# Fitting a nanobody to the edge of a lipoyl-binding domain

An exposed β-strand poses an awkward chemical problem. Its backbone offers hydrogen bonds, but water already satisfies them, so a binder has to supply well-aligned replacements while also suiting the neighboring side chains. On this target, a lipoyl-binding domain-containing protein from Paenibacillus, those neighbors include acidic, basic and hydrophobic groups.

The target sequence: MFIKYEVISPFRGMVESVLSQESSYVYEGESLFVIRTAERLVHISAEYNGVVTGLHVQPGDEIMPGMILAHMGESMHTILMGSD

The starting nanobody: QVQLQESGGGLVQPGGSLRLSCAASGLTRSYYYTGWFRQAPGKEREFVAMISRNGRVTDYADSVKGRFTISRDNGKNTVYLQMDSLKPEDTAVYYCAAGKGVYYDEEDVNDYASWGQGTQVTVSS

The two are predicted to dock like this:
């Protein structure tokens, strides 16, 4: 069993970089996206350890506040059970 | 509470090199990124470079790209700034800083929660 959560942008802008890949494990605090706003580059980081289960944007995409950028799996339970 | 201590500053001729160190102690696991900033007399503190806690993300101010390299030492809680091809305009007090937000502007001093006291770098003939 695992818990999913959404990585949501609070920023309006354009995706500058996507720093993770689907199915990769990421650690809390790891930067996942860099967003170009009108004045600056801002980072969006993982809030929890987990697996990137879906990526919904790529570099060059325009984004709006509240837009879902990624889906995350918070737990390692499914990975451990699947490897048996 | 994280405590940060810079070292490695000094006087160097143009074209020379220095390596700055930022040693962290205390609750270092509570911070997600480390930055270097600098402040010349009469100017505002400006961003120089940033490294994420795991070292996978780095970025630099345009004025130092290709000349400066930020890195970290596994296991010693130390971040380094290697400064090559130094110019007189690099003269400043250099500060390291650590931040903990999941949404952050790497260039915004207000996104860094802890600061060192600074180390002077002087580049002159």
């Amino acid at each position: 069993m695992f818990i999913k959560y959404e990585v949501i942008s609070p920023f309006r802008g354009m995706v500058e970089s996507v720093l993770s890949q689907e199915s990769s494990y990421v650690y809390e605090g790891e930067s996942l996206f860099v967003i170009r706003t009108a004045e600056r580059l801002v980072h969006i980081s993982a809030e929890y350890n987990g697996v990137v289960t879906g990526l919904h944007v790529q570099p060059g995409d325009e984004i709006m506040p509240g837009m879902i950028l990624a889906h995350m799996g918070e737990s390692m339970h499914t990975i451990l059970m699947g490897s048996d | 509470q994280v405590q940060l201590q810079e070292s490695g500053g000094g006087l160097v001729q143009p074209g020379g090199s220095l390596r700055l160190s930022c040693a962290a102690s205390g609750l270092t696991r509570s911070y997600y990124y480390t930055g270097w900033f600098r402040q010349a007399p009469g100017k505002e503190r400006e961003f120089v470079a940033m490294i994420s806690r795991n070292g996978r993300v780095t970025d630099y101010a345009d004025s130092v790209k290709g000349r400066f390299t930020i890195s970290r030492d596994n296991g010693k809680n130390t971040v380094y700034l290697q400064m090559d091809s130094l110019k007189p305009e690099d003269t400043a007090v250099y500060y390291c800083a650590a931040g903990k937000g999941v949404y952050y502007d790497e260039e915004d001093v207000n996104d860094y929660a802890s600061w060192g006291q600074g180390t002077q770098v002087t580049v002159s003939s």

All the structures and effects here are computed, with each outcome drawn from a comparison of predicted interfaces, and none is measured. Residues are numbered sequentially along each chain, without an antibody numbering scheme.

At the outset, the nanobody's CDR3 loop runs along the target's strand from Arg40 to Ser45, while CDR1 and CDR2 meet the loop around the target's Glu28. Each step makes one or more swaps in the template, meaning the best design so far, and is judged against it.

## CDR3 along the target's strand

Does pairing Arg29→Ser with Val102→Ile compromise binding? No, the prediction is an improvement. Position 29, in CDR1, has no lasting contact with the target as either residue. In CDR3, Ile102 keeps valine's backbone pairing with the target's Ser45 and its packing against Ser45 and Glu47, and adds another hydrogen bond to Ser45 through its backbone. Isoleucine is β-branched like valine, which suits a strand, and its extra carbon may improve the fit. The swaps come together, so neither can claim the credit, and both enter the template.

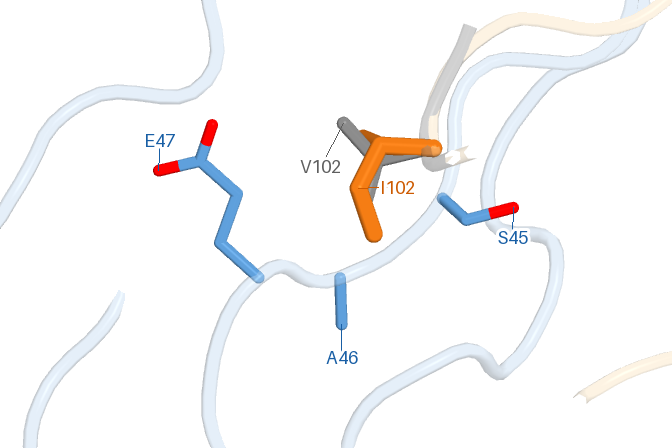
Val102→Ile beside the target's Ser45, Ala46 and Glu47, with the old side chain in gray, the new one in orange and target residues in blue. Here and below, any dashes link polar atoms that lie close in one sampled model; the text goes by what most predictions agree on, which may be fewer bonds.

What should Asp105→Pro do to target engagement? Probably weaken it greatly. In the template, CDR3's Asp105 rests against the target's Arg40, a natural partner for an acid. With proline, the model cannot place the nanobody with confidence. Lost charge and a constrained backbone are both plausible causes.

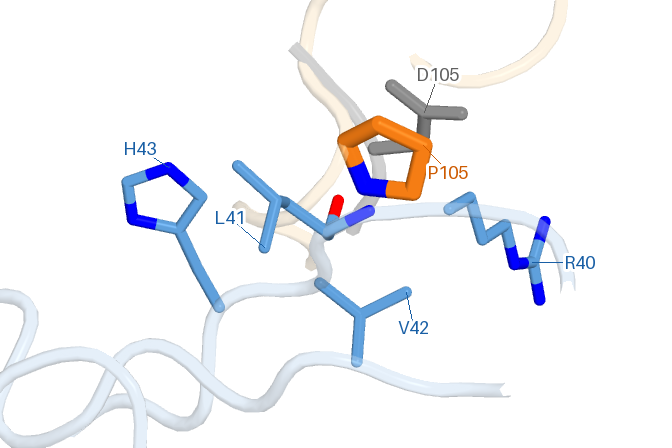
Asp105→Pro laid onto the template's pose, near the target's Arg40, Leu41, Val42 and His43.

Is the Tyr103→Leu variant expected to keep, gain or lose binding? It is likely to lose a great deal. The nanobody's Tyr103 packs against a hydrophobic patch formed by the target's Pro10, Phe11 and Ile44, and the leucine variant has no reliable docked position. Leucine is hydrophobic too, so the patch seems to need something more, perhaps the reach and flat face of a ring.

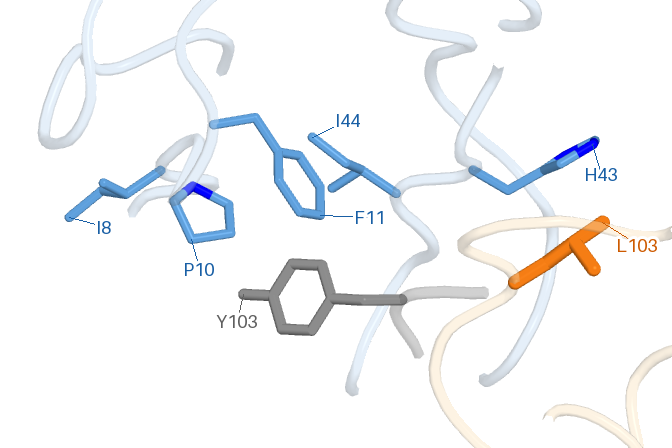
Tyr103→Leu laid onto the template's pose, by the target's Pro10, Phe11 and Ile44.

Do Tyr103→Val and Tyr104→Glu together compromise binding? Yes, severely, according to the prediction. The nanobody's Tyr104 pairs its backbone with the target's His43, while its side chain packs on and hydrogen-bonds to that same residue. With both rings gone, no convincing complex emerges. Valine offers the hydrophobic patch even less than leucine, which could be enough to explain the loss, so we learn little about glutamate.

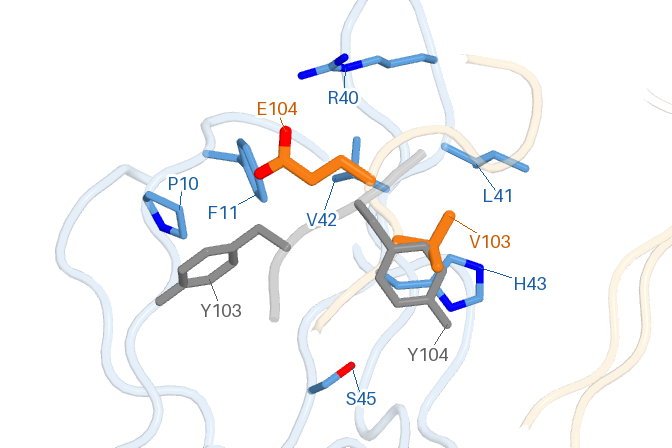
Tyr103→Val and Tyr104→Glu laid onto the template's pose, with the target's Pro10, Phe11, His43 and Ser45.

How would Val57→Phe with Tyr103→Leu affect engagement? It would probably be much weaker. Val57, in CDR2, only grazes the target's Leu19, Ser31 and His43. A larger side chain could in principle reach further, but the variant's placement is uncertain. Leucine at 103 has this effect alone, so all we can say of phenylalanine is that it provides no rescue.

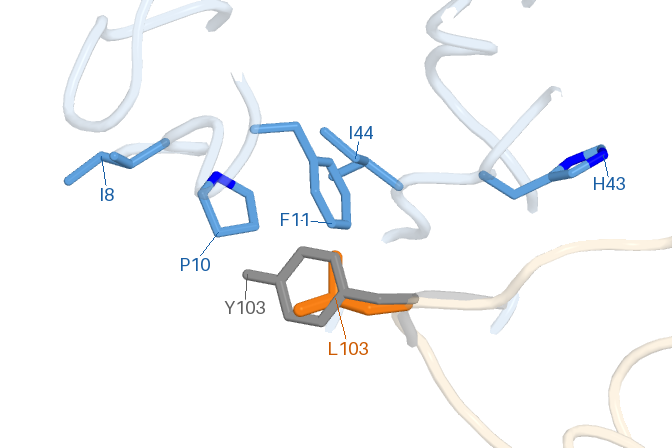
Tyr103→Leu near the target's Ile8, Pro10, Phe11 and Ile44.

## CDR1, CDR2 and the acidic loop

Should we expect Tyr32→Thr plus Tyr104→Lys to keep, gain or lose binding? A large loss is likely. In CDR1, Tyr32 hydrogen-bonds to the target's Glu28 and lies against Glu28 and Gly29. Threonine keeps a hydroxyl on a much shorter side chain, while lysine puts a flexible, charged chain where a ring lay on the target's His43. The model finds no dependable arrangement, and either swap could be responsible.

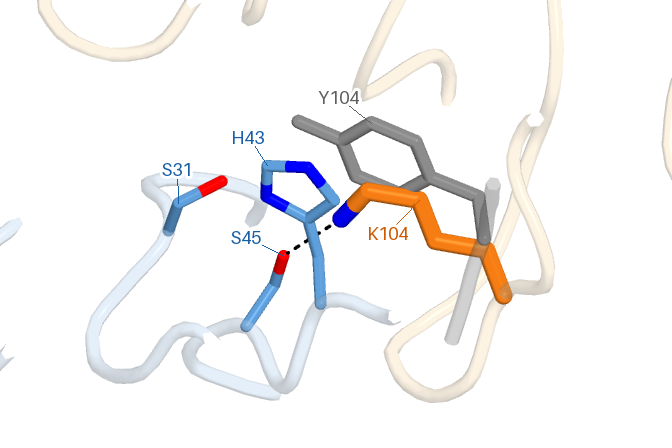
Tyr104→Lys beside the target's Ser31, His43 and Ser45.

Is binding compromised by Tyr32→His with Arg56→Ser? Yes, it is predicted to weaken. The nanobody's His32 still packs on the target's Glu28 and Gly29, but lacks tyrosine's hydrogen bond, perhaps because it is shorter. In CDR2, Arg56 forms a salt bridge with the target's Glu30, which serine merely brushes. Polar links to the acidic loop vanish at both positions, and this step cannot separate their costs.

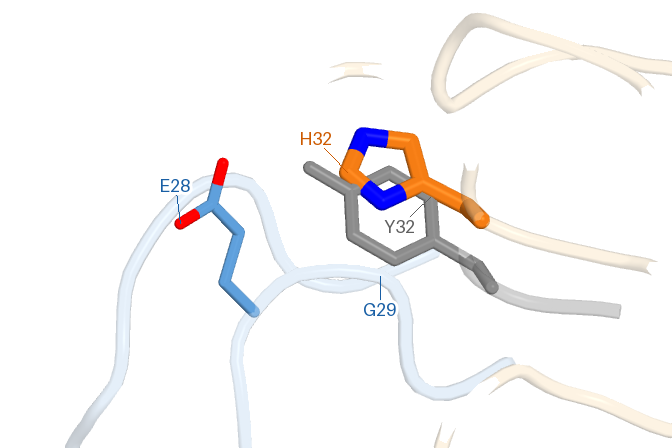
Tyr32→His next to the target's Glu28 and Gly29.

What follows for engagement from Arg56→Val alone? Probably no real change. Valine gives up the salt bridge to the target's Glu30 and makes no persistent contact in its place. Exposed charge pairs often contribute little, because water solvates the separated partners well, and that may be the case here. This points suspicion toward position 32 in the previous step. With nothing gained, the template keeps Arg56.

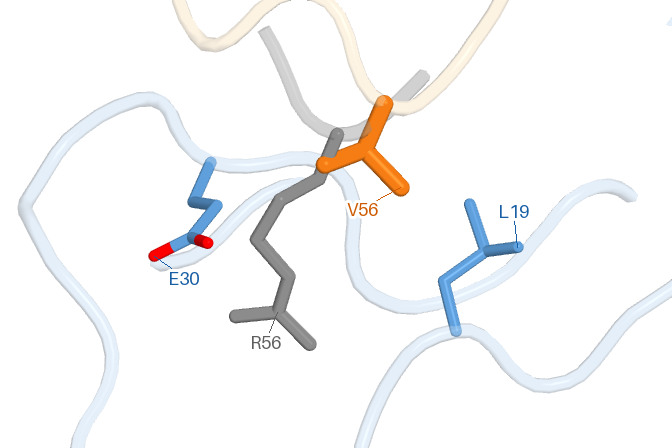
Arg56→Val near the target's Leu19 and Glu30.

Would Tyr32→Ala keep, gain or lose binding? It is likely to lose some. Alanine still packs on the target's Gly29, but both the hydrogen bond and the packing with Glu28 disappear. Over in CDR3, Ile102 also stops packing on the target's Ser45. Tyr32 may therefore help seat the neighboring loop as well as hold Glu28.

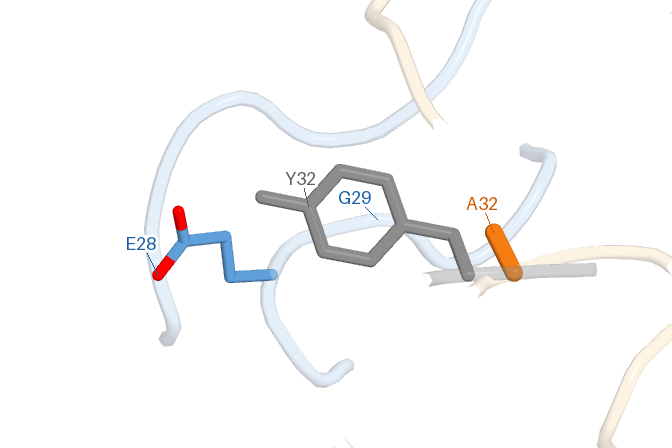
Tyr32→Ala with the target's Glu28 and Gly29.

## The backbone and flanks of CDR3

Does Ile102→Pro compromise binding? Yes, the modelled loss is large. The nanobody's Ile102 pairs with the target's Ser45 backbone to backbone, and the proline variant has no credible binding geometry. Proline lacks an amide hydrogen and fits poorly into paired strands, which probably disrupts this link.

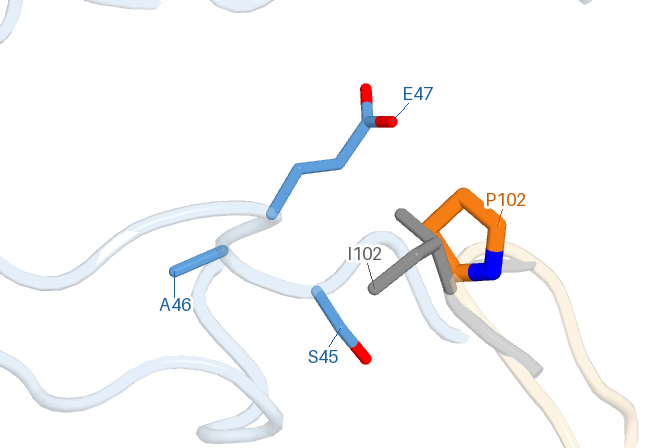
Ile102→Pro beside the target's Ser45, Ala46 and Glu47.

What would you predict for engagement after Asp105→Gly? It is probably far weaker. Removing the side chain that lies against the target's Arg40 leaves the model unsure where the nanobody belongs. Flexible glycine and rigid proline both fare badly here, so the simplest inference is that aspartate itself matters, through its charge or its shaping of the loop.

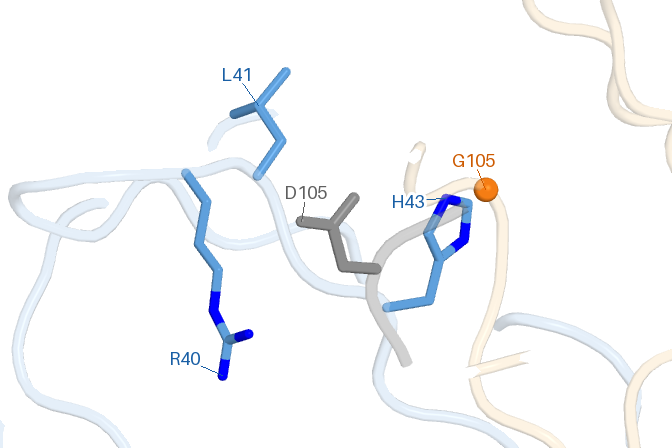
Asp105→Gly laid onto the template's pose, near the target's Arg40, Leu41 and His43.

Will Ile102→Ala combined with Tyr104→Phe keep, gain or lose binding? It is likely to lose heavily. Alanine trims the side chain that packs on the target's Ser45 and Glu47, and phenylalanine removes the hydroxyl from the ring at His43. Both could still form backbone hydrogen bonds, yet no trustworthy complex results. Side chains appear to matter to this pairing, though the blame cannot be divided.

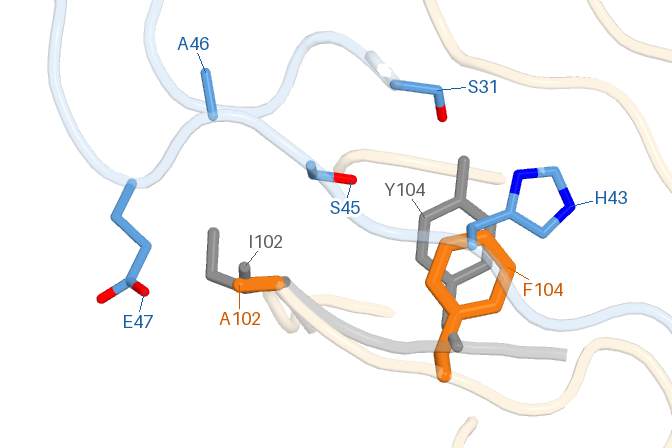
Ile102→Ala and Tyr104→Phe along the target's His43, Ser45 and Glu47.

Does Asp108→Tyr compromise binding? Yes, and by a wide predicted margin, with no well-defined docking left. CDR3's Asp108 makes only glancing contact with the target's Arg40, so direct contacts do not explain the result. The acid may support the loop's shape or attract Arg40 from a distance, or tyrosine may simply be too bulky.

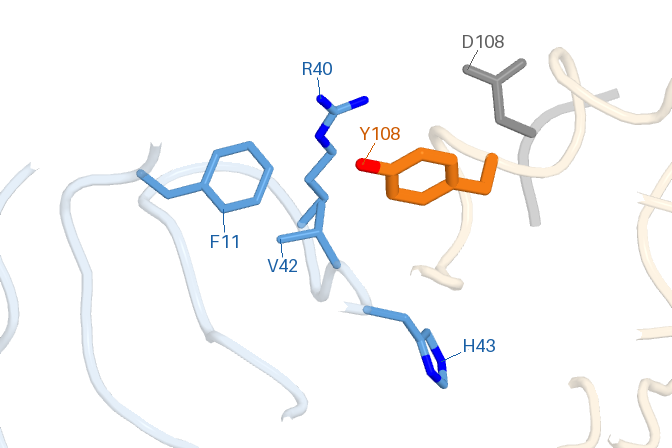
Asp108→Tyr laid onto the template's pose, with the target's Phe11, Arg40, Val42 and His43.

## Polar contacts at Glu28 and His43

How should engagement respond to Arg53→Val with Tyr104→Asp? It probably falls sharply. Arg53, in CDR2, hydrogen-bonds to the backbone of the target's Glu28, which valine's side chain cannot do. Aspartate at 104 has little surface to lay against the target's His43. The model settles on no clear complex, and neither swap is tested alone.

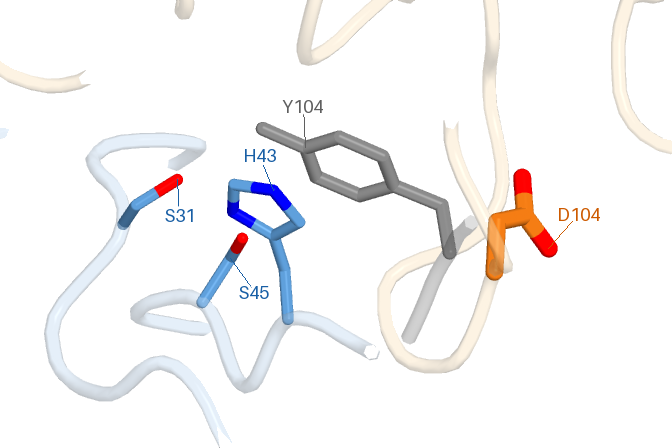
Tyr104→Asp near the target's Ser31, His43 and Ser45.

Is Tyr32→Lys expected to keep, gain or lose binding? A large loss is likely. Lysine looks like a good match for the target's Glu28, but the variant cannot be placed reliably. It fares worse than alanine, which lost contacts cannot fully explain. Tyrosine's rigid ring and well-placed hydroxyl seem to suit this spot better than a mobile positive charge.

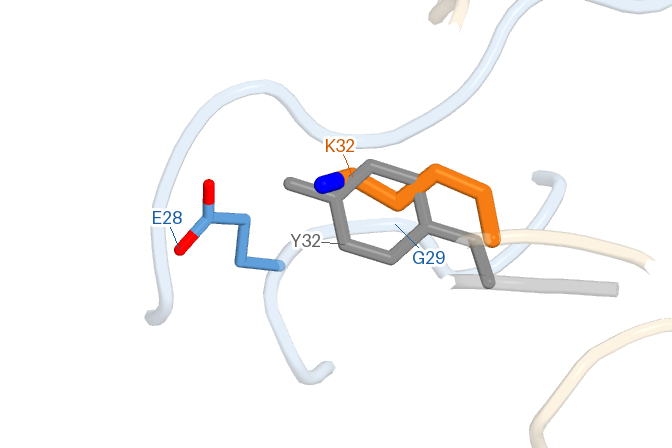
Tyr32→Lys beside the target's Glu28 and Gly29.

Do Tyr32→His and Glu106→Tyr compromise binding? Yes, the prediction is much poorer. Tyr32 and CDR3's Glu106 hydrogen-bond to the target's Glu28 and His43 respectively, and replacing both leaves the nanobody's position unresolved. The earlier His32 variant still docked, which hints that losing Glu106 adds damage, although that variant also differed at position 56.

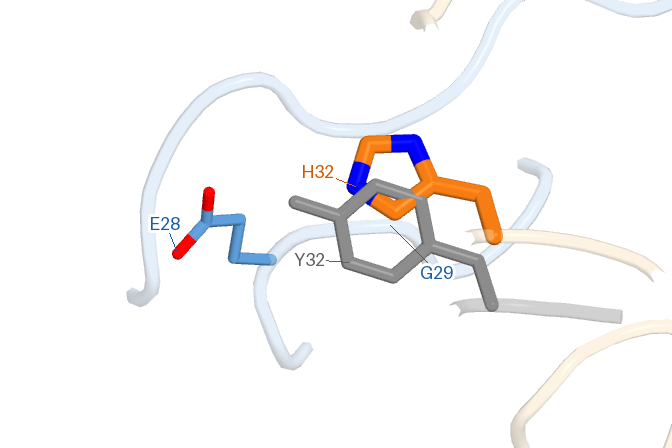
Tyr32→His near the target's Glu28 and Gly29.

## CDR3 around His43 and Ser45

What should Arg56→Trp with Tyr104→Trp do to engagement? Probably strengthen it. The nanobody's Trp56 makes only slight contact with the target's Glu30, and the salt bridge is gone. Trp104 keeps the backbone pairing and packing with the target's His43, while trading tyrosine's hydrogen bond to His43 for one to Ser45. An indole offers both a broad face and an NH donor, which could let it serve both residues. The contacts make 104 the likelier source of the gain, but neither swap is isolated. Both join the template.

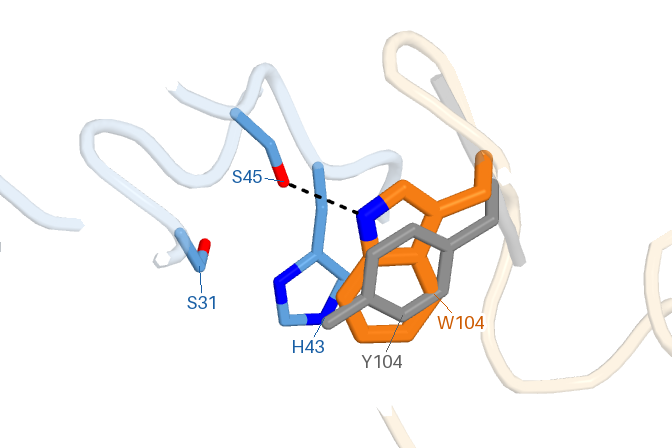
Tyr104→Trp among the target's Ser31, His43 and Ser45.

Would reverting with Ile102→Val and Trp104→Tyr keep, gain or lose binding? It is likely to lose a lot, although the complex still forms in the model. Val102 retains the pairing and packing at the target's Ser45 and adds a backbone hydrogen bond there. Tyr104 bonds to His43 again in place of Ser45, and the nanobody's Met50 gains packing on His43. These contacts hardly explain so large a drop. Still, Ser29 and Trp56 remain in this variant, so the larger pair at 102 and 104 appears to matter, and the template keeps it.

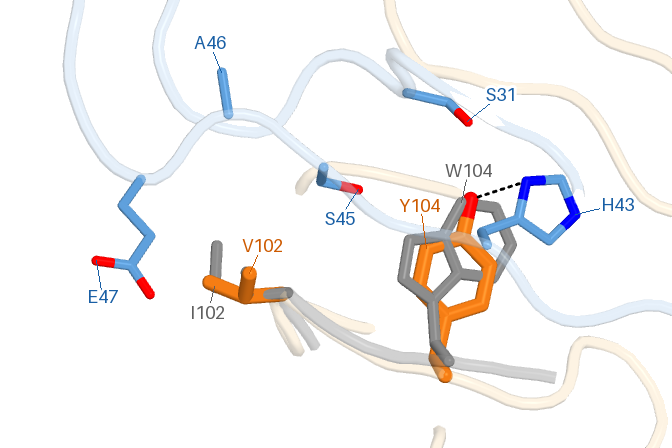
Ile102→Val and Trp104→Tyr along the target's His43, Ser45 and Glu47.

Does Gly101→Asn compromise binding? No, it is predicted to improve it. Both residues sit in CDR3 at the fringe of the target's Ser45, so no new contact at this position accounts for the gain. Asparagine allows fewer backbone shapes than glycine and might steady the loop just before the paired strand. The swap is carried forward.

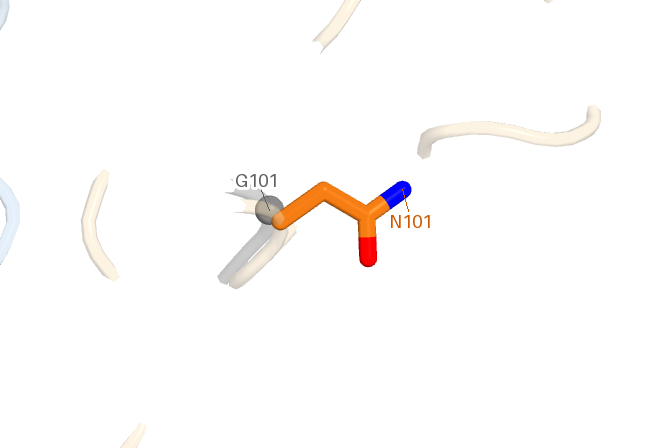
Gly101→Asn, with no target residue close enough to be drawn.

## What this target wants

The best design carries Arg29→Ser, Arg56→Trp, Gly101→Asn, Val102→Ile and Tyr104→Trp. Its predicted binding is far better than the starting nanobody's, and its interface is modelled with confidence.

The final sequence: QVQLQESGGGLVQPGGSLRLSCAASGLTSSYYYTGWFRQAPGKEREFVAMISRNGWVTDYADSVKGRFTISRDNGKNTVYLQMDSLKPEDTAVYYCAAGKNIYWDEEDVNDYASWGQGTQVTVSS

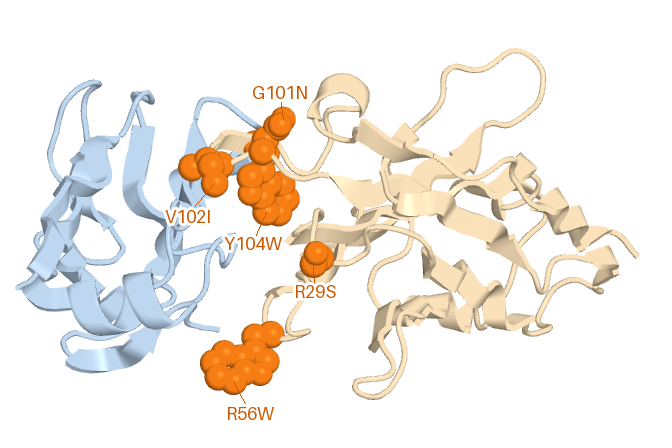
The whole final complex, with the target in pale blue, the nanobody in pale orange and side chains that differ from the start as orange spheres.

The predictions favor a CDR3 that pairs with the target's strand, with the nanobody's Ile102, Trp104 and Glu106 bonding backbone to backbone with Ser45, His43 and Leu41. They prefer a branched hydrophobic side chain at 102 together with a large aromatic hydrogen-bond donor at 104. Between these, Tyr103 supplies a ring for the target's Pro10, Phe11 and Ile44, and just before them asparagine is preferred to glycine at 101.

Acidic side chains suit the next stretch of CDR3. In the final model, Asp105 and Glu107 form salt bridges with the target's Arg40, and Glu106 hydrogen-bonds to His43. Asp108 is worth keeping despite its slight contact. Outside CDR3, the predictions favor tyrosine at 32, against the target's Glu28 and Gly29. Val57 packs on the target's Leu19, while position 56 appears tolerant and can do without its salt bridge.

The changes to avoid, on these predictions, are proline at 102, proline or glycine at 105, tyrosine at 108, smaller aliphatic residues at 103, and replacing Tyr32, even with a charge that seems to complement the target.